Q: The target is the flagellar secretion chaperone FliS: MAHASIKKYGQVRASSISEMTPYEQINLIFSNIIGRLAATKGFIERKEIEKKGENISACILLFGALQDALNFDIEQGSEISDNLLALYDYCQRTLTKANLNNDTAAIMEVSSIVKEIKEGWDNIPASERSPAV

The starting binder is a nanobody: QLQLVESGGGLVQAGGSMRLSCAASGFTDIGAMGWHRQAPGKQRELVAKINAVIINYDDSVKGRFTISRDNTKNTVYLQMNSLKVEDTAVYYCAALYRYNGKYSLYWGQGTQVTVSS

Predicted structure:
Amino acid sequence: MAHASIKKYGQVRASSISEMTPYEQINLIFSNIIGRLAATKGFIERKEIEKKGENISACILLFGALQDALNFDIEQGSEISDNLLALYDYCQRTLTKANLNNDTAAIMEVSSIVKEIKEGWDNIPASERSPAV
Amino acid sequence: QLQLVESGGGLVQAGGSMRLSCAASGFTDIGAMGWHRQAPGKQRELVAKINAVIINYDDSVKGRFTISRDNTKNTVYLQMNSLKVEDTAVYYCAALYRYNGKYSLYWGQGTQVTVSS
């Protein structure tokens, strides 16, 4: 399972990543997840099993990359970091079950969680901005 | 067998530039790489980190330091410009290793960076 999946769907070219602010990078990831989950709902309804699995797997890898970035920081994470790690883990477990059960309600629950995280992220004043990934 | 080979560092005047590099070998699944630093009497703190989707910097180095990765060499670079006396520290390369469902943070030997006024 695959660096190829990240490269194919979610990886921005290195030059593109270096040109984006941390805020823009996180927004891109969240938007990618939300878009893939919306597509996945449609793929389930049309019984396009391969496309469904591909998009769910991409989302799980993107959540994994977010967890990896948070775990790179030393020591006890802040309360915010610990909550984000738990939410990302919940999203991954929920998507794994939804993939098995073709559960569109669970897909949309994960989408709602990511939208809430993104909304809270968008409301942080620039002067108080502390990247949480 | 797992190795992080650091290079760069040394003495530089304030306002100068320096480039650090760190090559990883033996790691089968690296989730992130980057640098932390530790000034005398202070705790080790994040400087910069990078993975496939995230690049983050400590606020104190934003706009002055640039982290980049060469995936073909499994190597990360830290370009440090407009150096200040406050940047004086031991800089540690780190790699987040995934193994058996756990995360382990591996450290290089550390490289002294000294910025003189």

Where do they meet?

A: On a mostly helical FliS surface, where hydrophobic I17, I29 and F72 mix with polar Q25 and acidic D68, D73 and E75. Numbering runs sequentially along each chain, without an antibody scheme. All structures and outcomes here are computed predictions, not measurements.

Q: Trial 1 changes the binder's G to S at framework position 34 and I to L at position 55 in CDR2. G34 grazes target F72; I55 touches target I17 and hydrogen-bonds through its backbone to Q25. True or false: predicted binding changes very little.

A: True, so the starting design stays. In a shifted pose, S34 meets target F72 while binder A32 and H36 leave it, and L55 keeps only the backbone bond. Gains and losses may cancel.

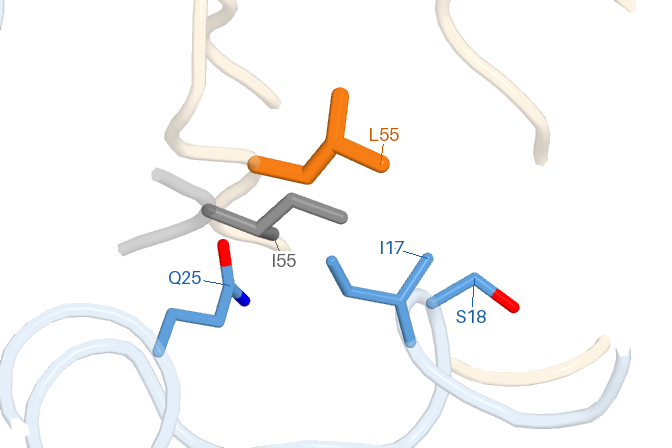
I to L at position 55, old side chain gray and new orange, with target I17, S18 and Q25 in blue. Dashes in these pictures mark polar contacts in a single prediction; the text counts only contacts that most of the models share.

Q: Trial 2 makes V to D at position 53 and I to T at position 54. These CDR2 residues cover target I29, A65 and A69. Does this strengthen binding?

A: No, predicted binding gets far weaker, with no reliable pose. Polar side chains probably suit this hydrophobic patch poorly.

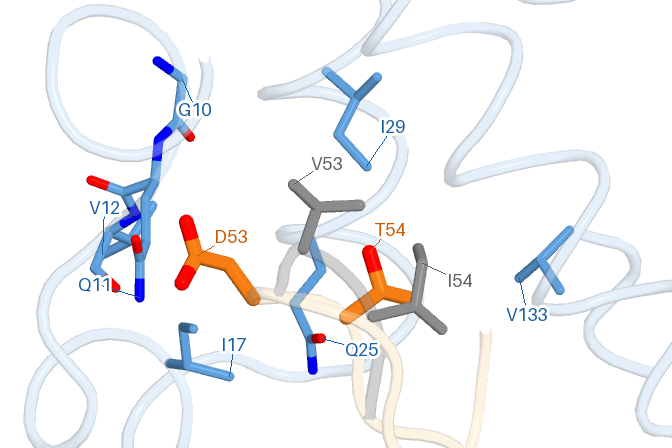
D53 and T54 overlaid on the earlier pose, near target I17, Q25 and I29.

Q: Trial 3 pairs I to N at position 55, beside target I17, with L to F at CDR3 position 105, against target F72. Is this a stronger or weaker binder?

A: Much weaker in the prediction, and its placement is uncertain. Lost hydrophobic contact or crowding by the ring could be responsible.

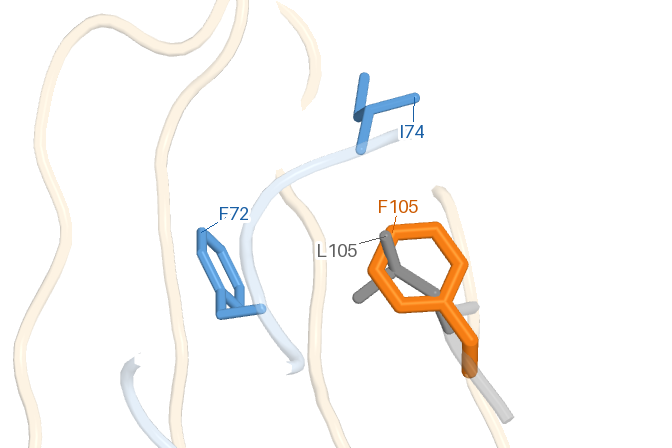
L to F at position 105 overlaid on the earlier pose, with target F72 and I74.

Q: Trial 4 makes A to L at CDR1 position 32 and R to N at CDR3 position 98. A32 touches target F72, and R98 forms a salt bridge with target D68. Would the binder hold more firmly?

A: No, far less firmly, the model suggests. No trustworthy pose emerges, and added bulk cannot be separated from lost charge.

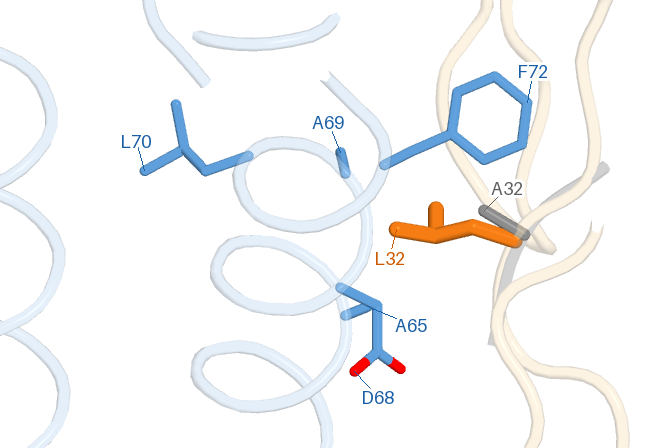
A to L at position 32 overlaid on the earlier pose, near target D68, A69 and F72.

Q: Trial 5 is I to T at position 55 alone, where isoleucine meets target I17 and Q25. True or false: predicted binding hardly changes.

A: False; it deteriorates, and the pose becomes uncertain. Threonine could still make a backbone bond, so the larger hydrophobic side chain probably matters.

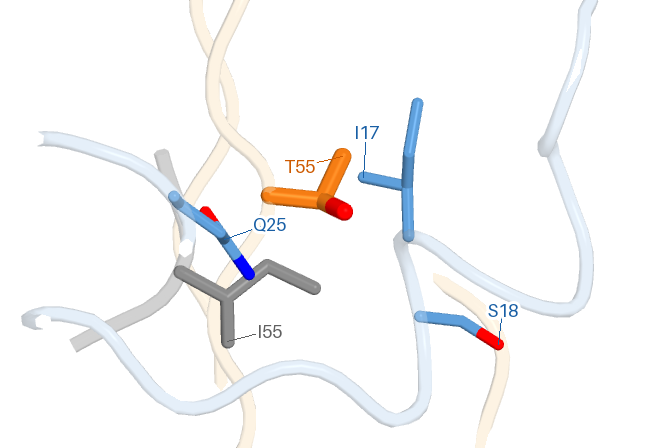
I to T at position 55, with target I17, S18 and Q25.

Q: Trial 6 makes G to R at CDR1 position 31 and Y to L at CDR3 position 99. G31 only brushes target D68, and Y99 has no consistent contact. Does this strengthen binding?

A: Yes, predicted binding strengthens, and both substitutions carry forward. R31 forms a salt bridge with target D68, replacing binder R98's, while binder H36 gains a hydrogen bond to target Q76. L99 makes no lasting contact, so arginine is the likelier contributor, though neither is tested alone.

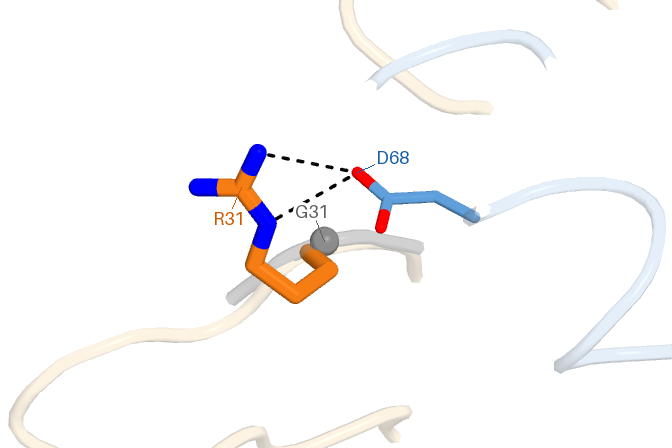
G to R at position 31, with target D68.

Q: Trial 7 is G to V at position 34, at the edge of target F72. Stronger or weaker than the best design so far?

A: Far weaker, as modelled. The pose shifts, valine finds no stable contact, and binder A32 and H36 lose target F72. A branched side chain may not fit here.

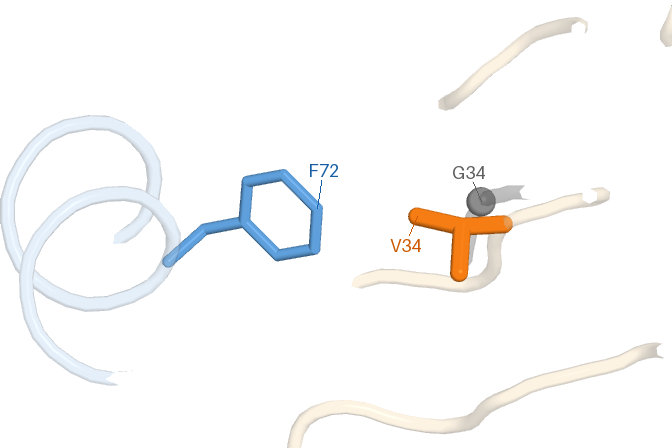
G to V at position 34, with target F72.

Q: Trial 8 is L to I at CDR3 position 96, which lies against target D68, N71, F72 and E75. Would the grip be firmer?

A: No, the predicted grip is much looser, without a dependable pose. These side chains are the same size, so shape seems to matter: isoleucine branches closer to the backbone.

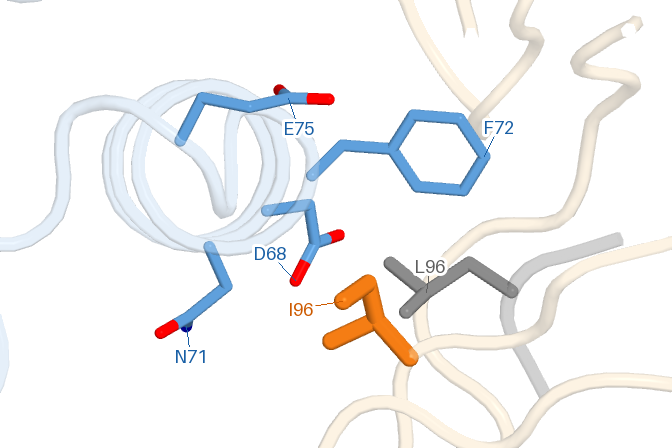
L to I at position 96, with target D68, N71, F72 and E75.

Q: Trial 9 makes I to W at position 54 and Y to N at CDR3 position 103. I54 now touches target I26, I29 and L66; Y103 hydrogen-bonds to target D68 and touches N71 and E75. True or false: predicted binding changes little.

A: False; it deteriorates sharply. The binder shifts, leaving W54 on target A69 and N103 on target N71 alone. Losing either the hydrophobic fit or the hydrogen bond could explain it.

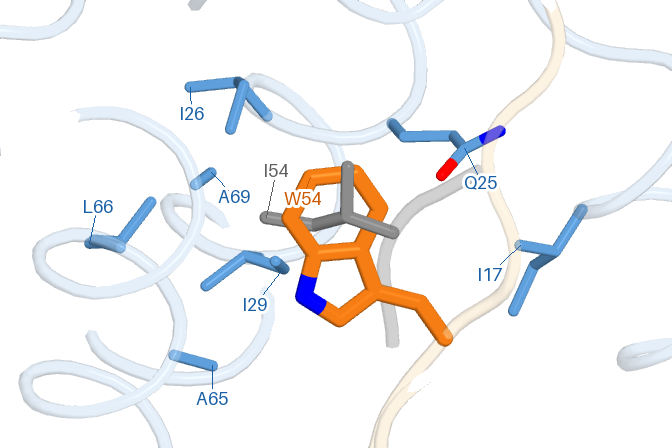
I to W at position 54, near target I26, I29, L66 and A69.

Q: Trial 10 is N to E at CDR2 position 56. The asparagine touches target P22 and hydrogen-bonds to the backbone of P131. Does this strengthen binding?

A: No, computed binding gets weaker. Glutamate keeps the P22 contact but loses the hydrogen bond and sits near target D73, which probably repels it.

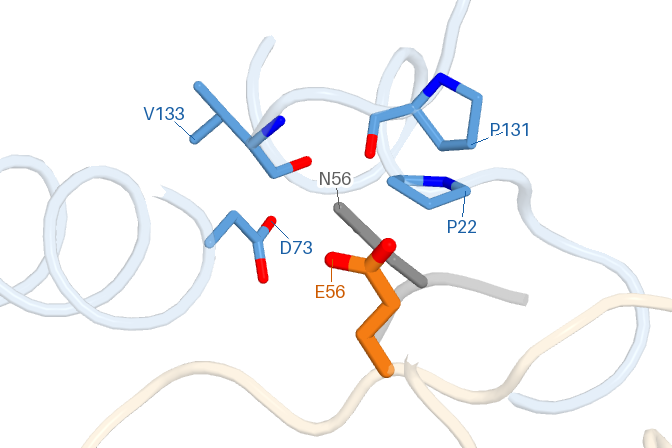
N to E at position 56, near target P22, D73 and P131.

Q: Trial 11 is L to E at position 96, amid target D68, N71, F72 and E75. Stronger or weaker?

A: Far weaker by prediction, with no settled placement. An acid between two target acids is probably unfavorable, though isoleucine's result suggests that losing leucine's shape may be enough.

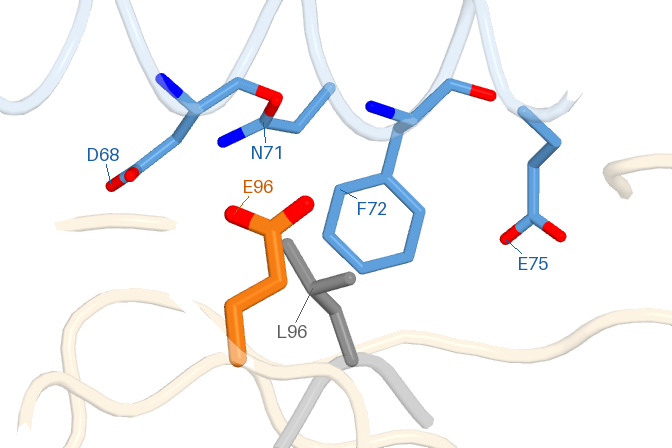
L to E at position 96, with target D68, N71, F72 and E75.

Q: Trial 12 combines G to M at position 34, bordering target F72, with I to W at position 54, on target I26, I29 and L66. Would the binder hold more firmly?

A: No, it is expected to hold far less firmly, and its pose is unresolved. Both positions have already fared badly with bulkier residues, suggesting limited room.

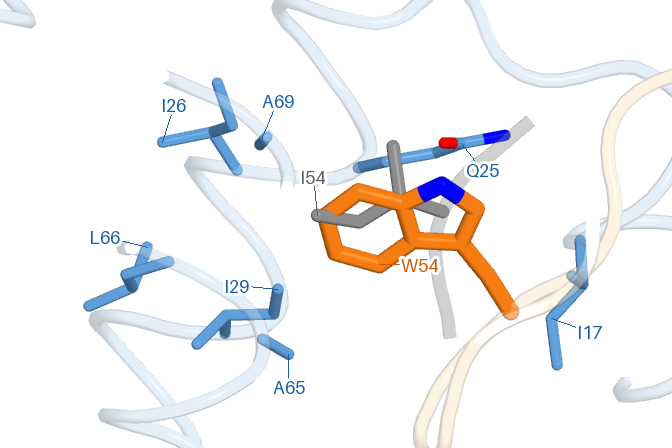
I to W at position 54, near target I26, I29 and L66.

Q: Trial 13 is A to W at position 32, which rests on target F72. True or false: predicted binding barely moves.

A: False; it falls steeply, with no credible pose. Together with the earlier leucine variant, this suggests that only a small side chain fits.

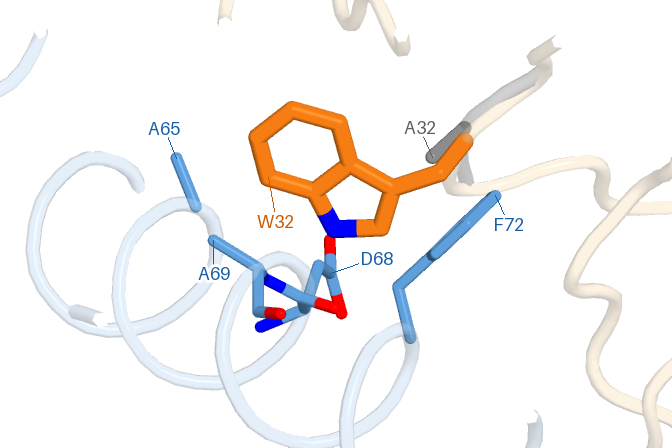
A to W at position 32 overlaid on the earlier pose, near target D68, A69 and F72.

Q: Trial 14 is L to G at position 105, now touching target F72, E75 and Q76. Does this strengthen binding?

A: No, modelled binding weakens. Glycine's backbone hydrogen-bonds to target E75, but that apparently cannot replace leucine's packing and binder H36's lost bond to target Q76.

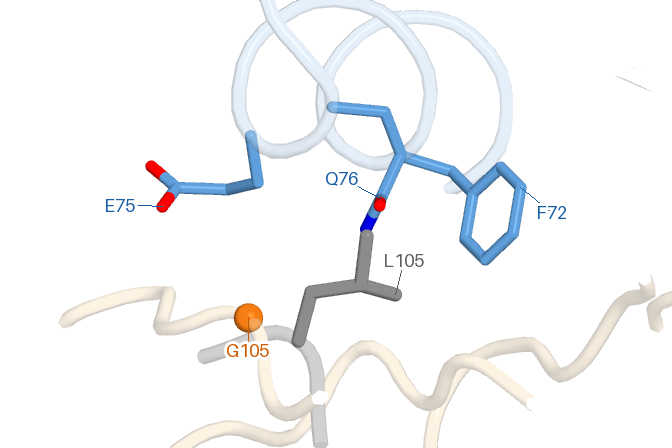
L to G at position 105, with target F72, E75 and Q76.

Q: Trial 15 makes G to S at position 34 and I to Y at position 55. G34 skims target F72, and I55 now has only its backbone bond to target Q25. Stronger or weaker?

A: Stronger in the prediction, and both carry forward. S34 and binder L46 pack against target F72 as binder A32 and H36 release it. Y55 keeps the bond and also leans on Q25. Since serine with leucine was neutral, the ring may be what helps, but that earlier design also differed elsewhere.

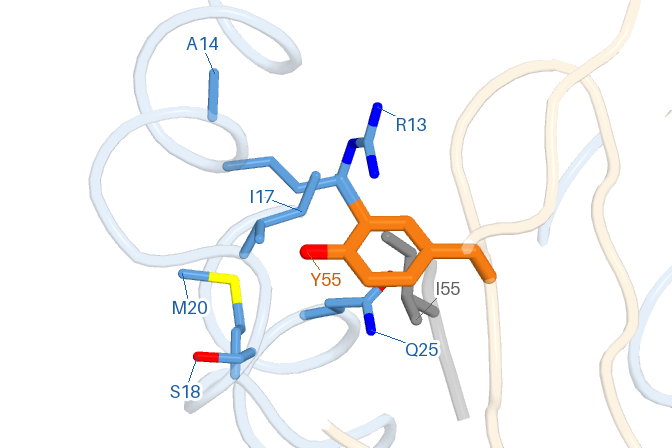
I to Y at position 55, near target I17, S18 and Q25.

Q: Trial 16 is I to L at position 54, currently against target I29 and L66. Would the hold be firmer?

A: Yes, the predicted hold is firmer, making this the best design so far. L54 touches target Q25 and I29, while binder Y55 trades packing on Q25 for target S18. Leucine's shape may seat the loop better, though the contacts alone do not explain the gain.

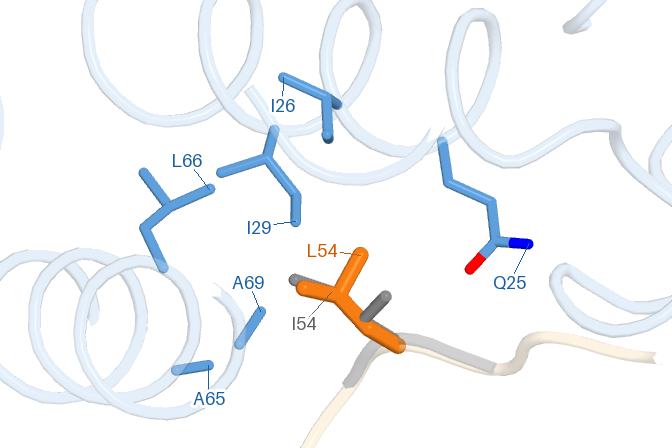
I to L at position 54, near target Q25, I29 and L66.

Q: Trial 17 makes N to K at CDR2 position 51 and L to F at position 96. N51 hydrogen-bonds to target A65's backbone; L96 touches target F72 and E75. True or false: predicted binding changes very little.

A: False; it deteriorates greatly, and the binder cannot be placed reliably. Lysine may break the hydrogen bond, or phenylalanine may overfill leucine's space.

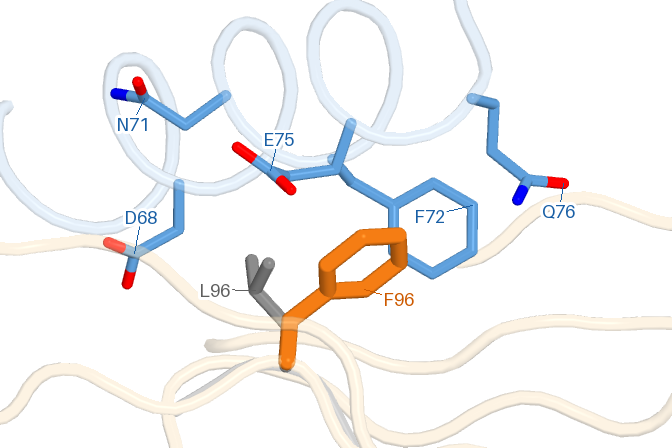
L to F at position 96 overlaid on the earlier pose, near target N71, F72 and E75.

Q: Trial 18 makes Y to T at position 55 and Y to S at position 103. Y55 contacts target I17, S18 and Q25; Y103 contacts target D68 and N71. Does this strengthen binding?

A: No, predicted binding gets weaker. T55 retains only the backbone bond to target Q25, and S103 only touches target N71. Either ring's loss could be responsible.

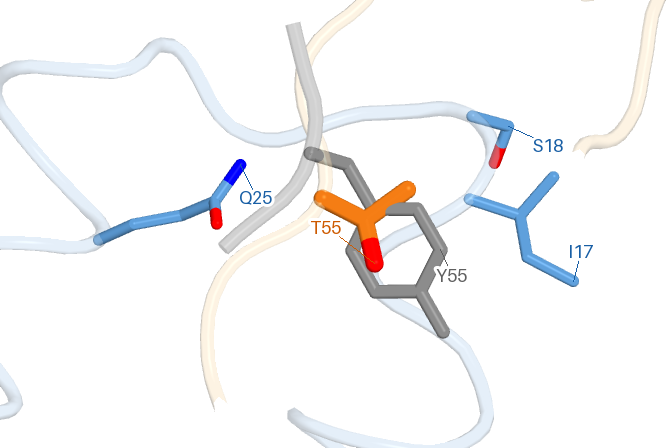
Y to T at position 55, with target I17, S18 and Q25.

Q: Which design is best overall?

A: The one from trial 16, carrying R31, S34, L54, Y55 and L99. It is predicted to bind far better than the start, with a confidently modelled interface: QLQLVESGGGLVQAGGSMRLSCAASGFTDIRAMSWHRQAPGKQRELVAKINAVLYNYDDSVKGRFTISRDNTKNTVYLQMNSLKVEDTAVYYCAALYRLNGKYSLYWGQGTQVTVSS

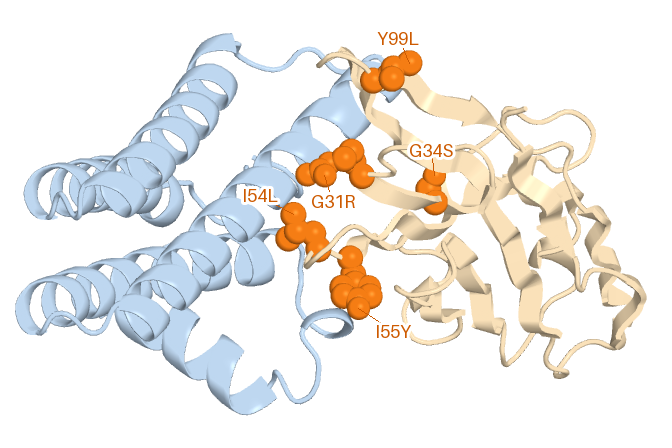
The final complex, target pale blue and binder pale orange, with side chains that differ from the start as orange spheres.

Q: What does this target want from a binder?

A: The predictions favor a snug surround for target F72, built from binder S34, L46, K49, L96 and L105, with leucine's shape especially important at 96. They favor complementary partners for the target's acids: binder R31 and Y103 for D68, and binder K49 for D73. In CDR2, they favor a hydrogen-bonding N51, medium-sized hydrophobic residues at 53 and 54, and a large side chain such as tyrosine at 55, although several of these preferences rest on paired substitutions.

They argue against bulk at binder positions 32 and 34, tryptophan at 54, small polar residues at 55, removing the side chain at 105, and acids at 56 or 96, where the target is already negative.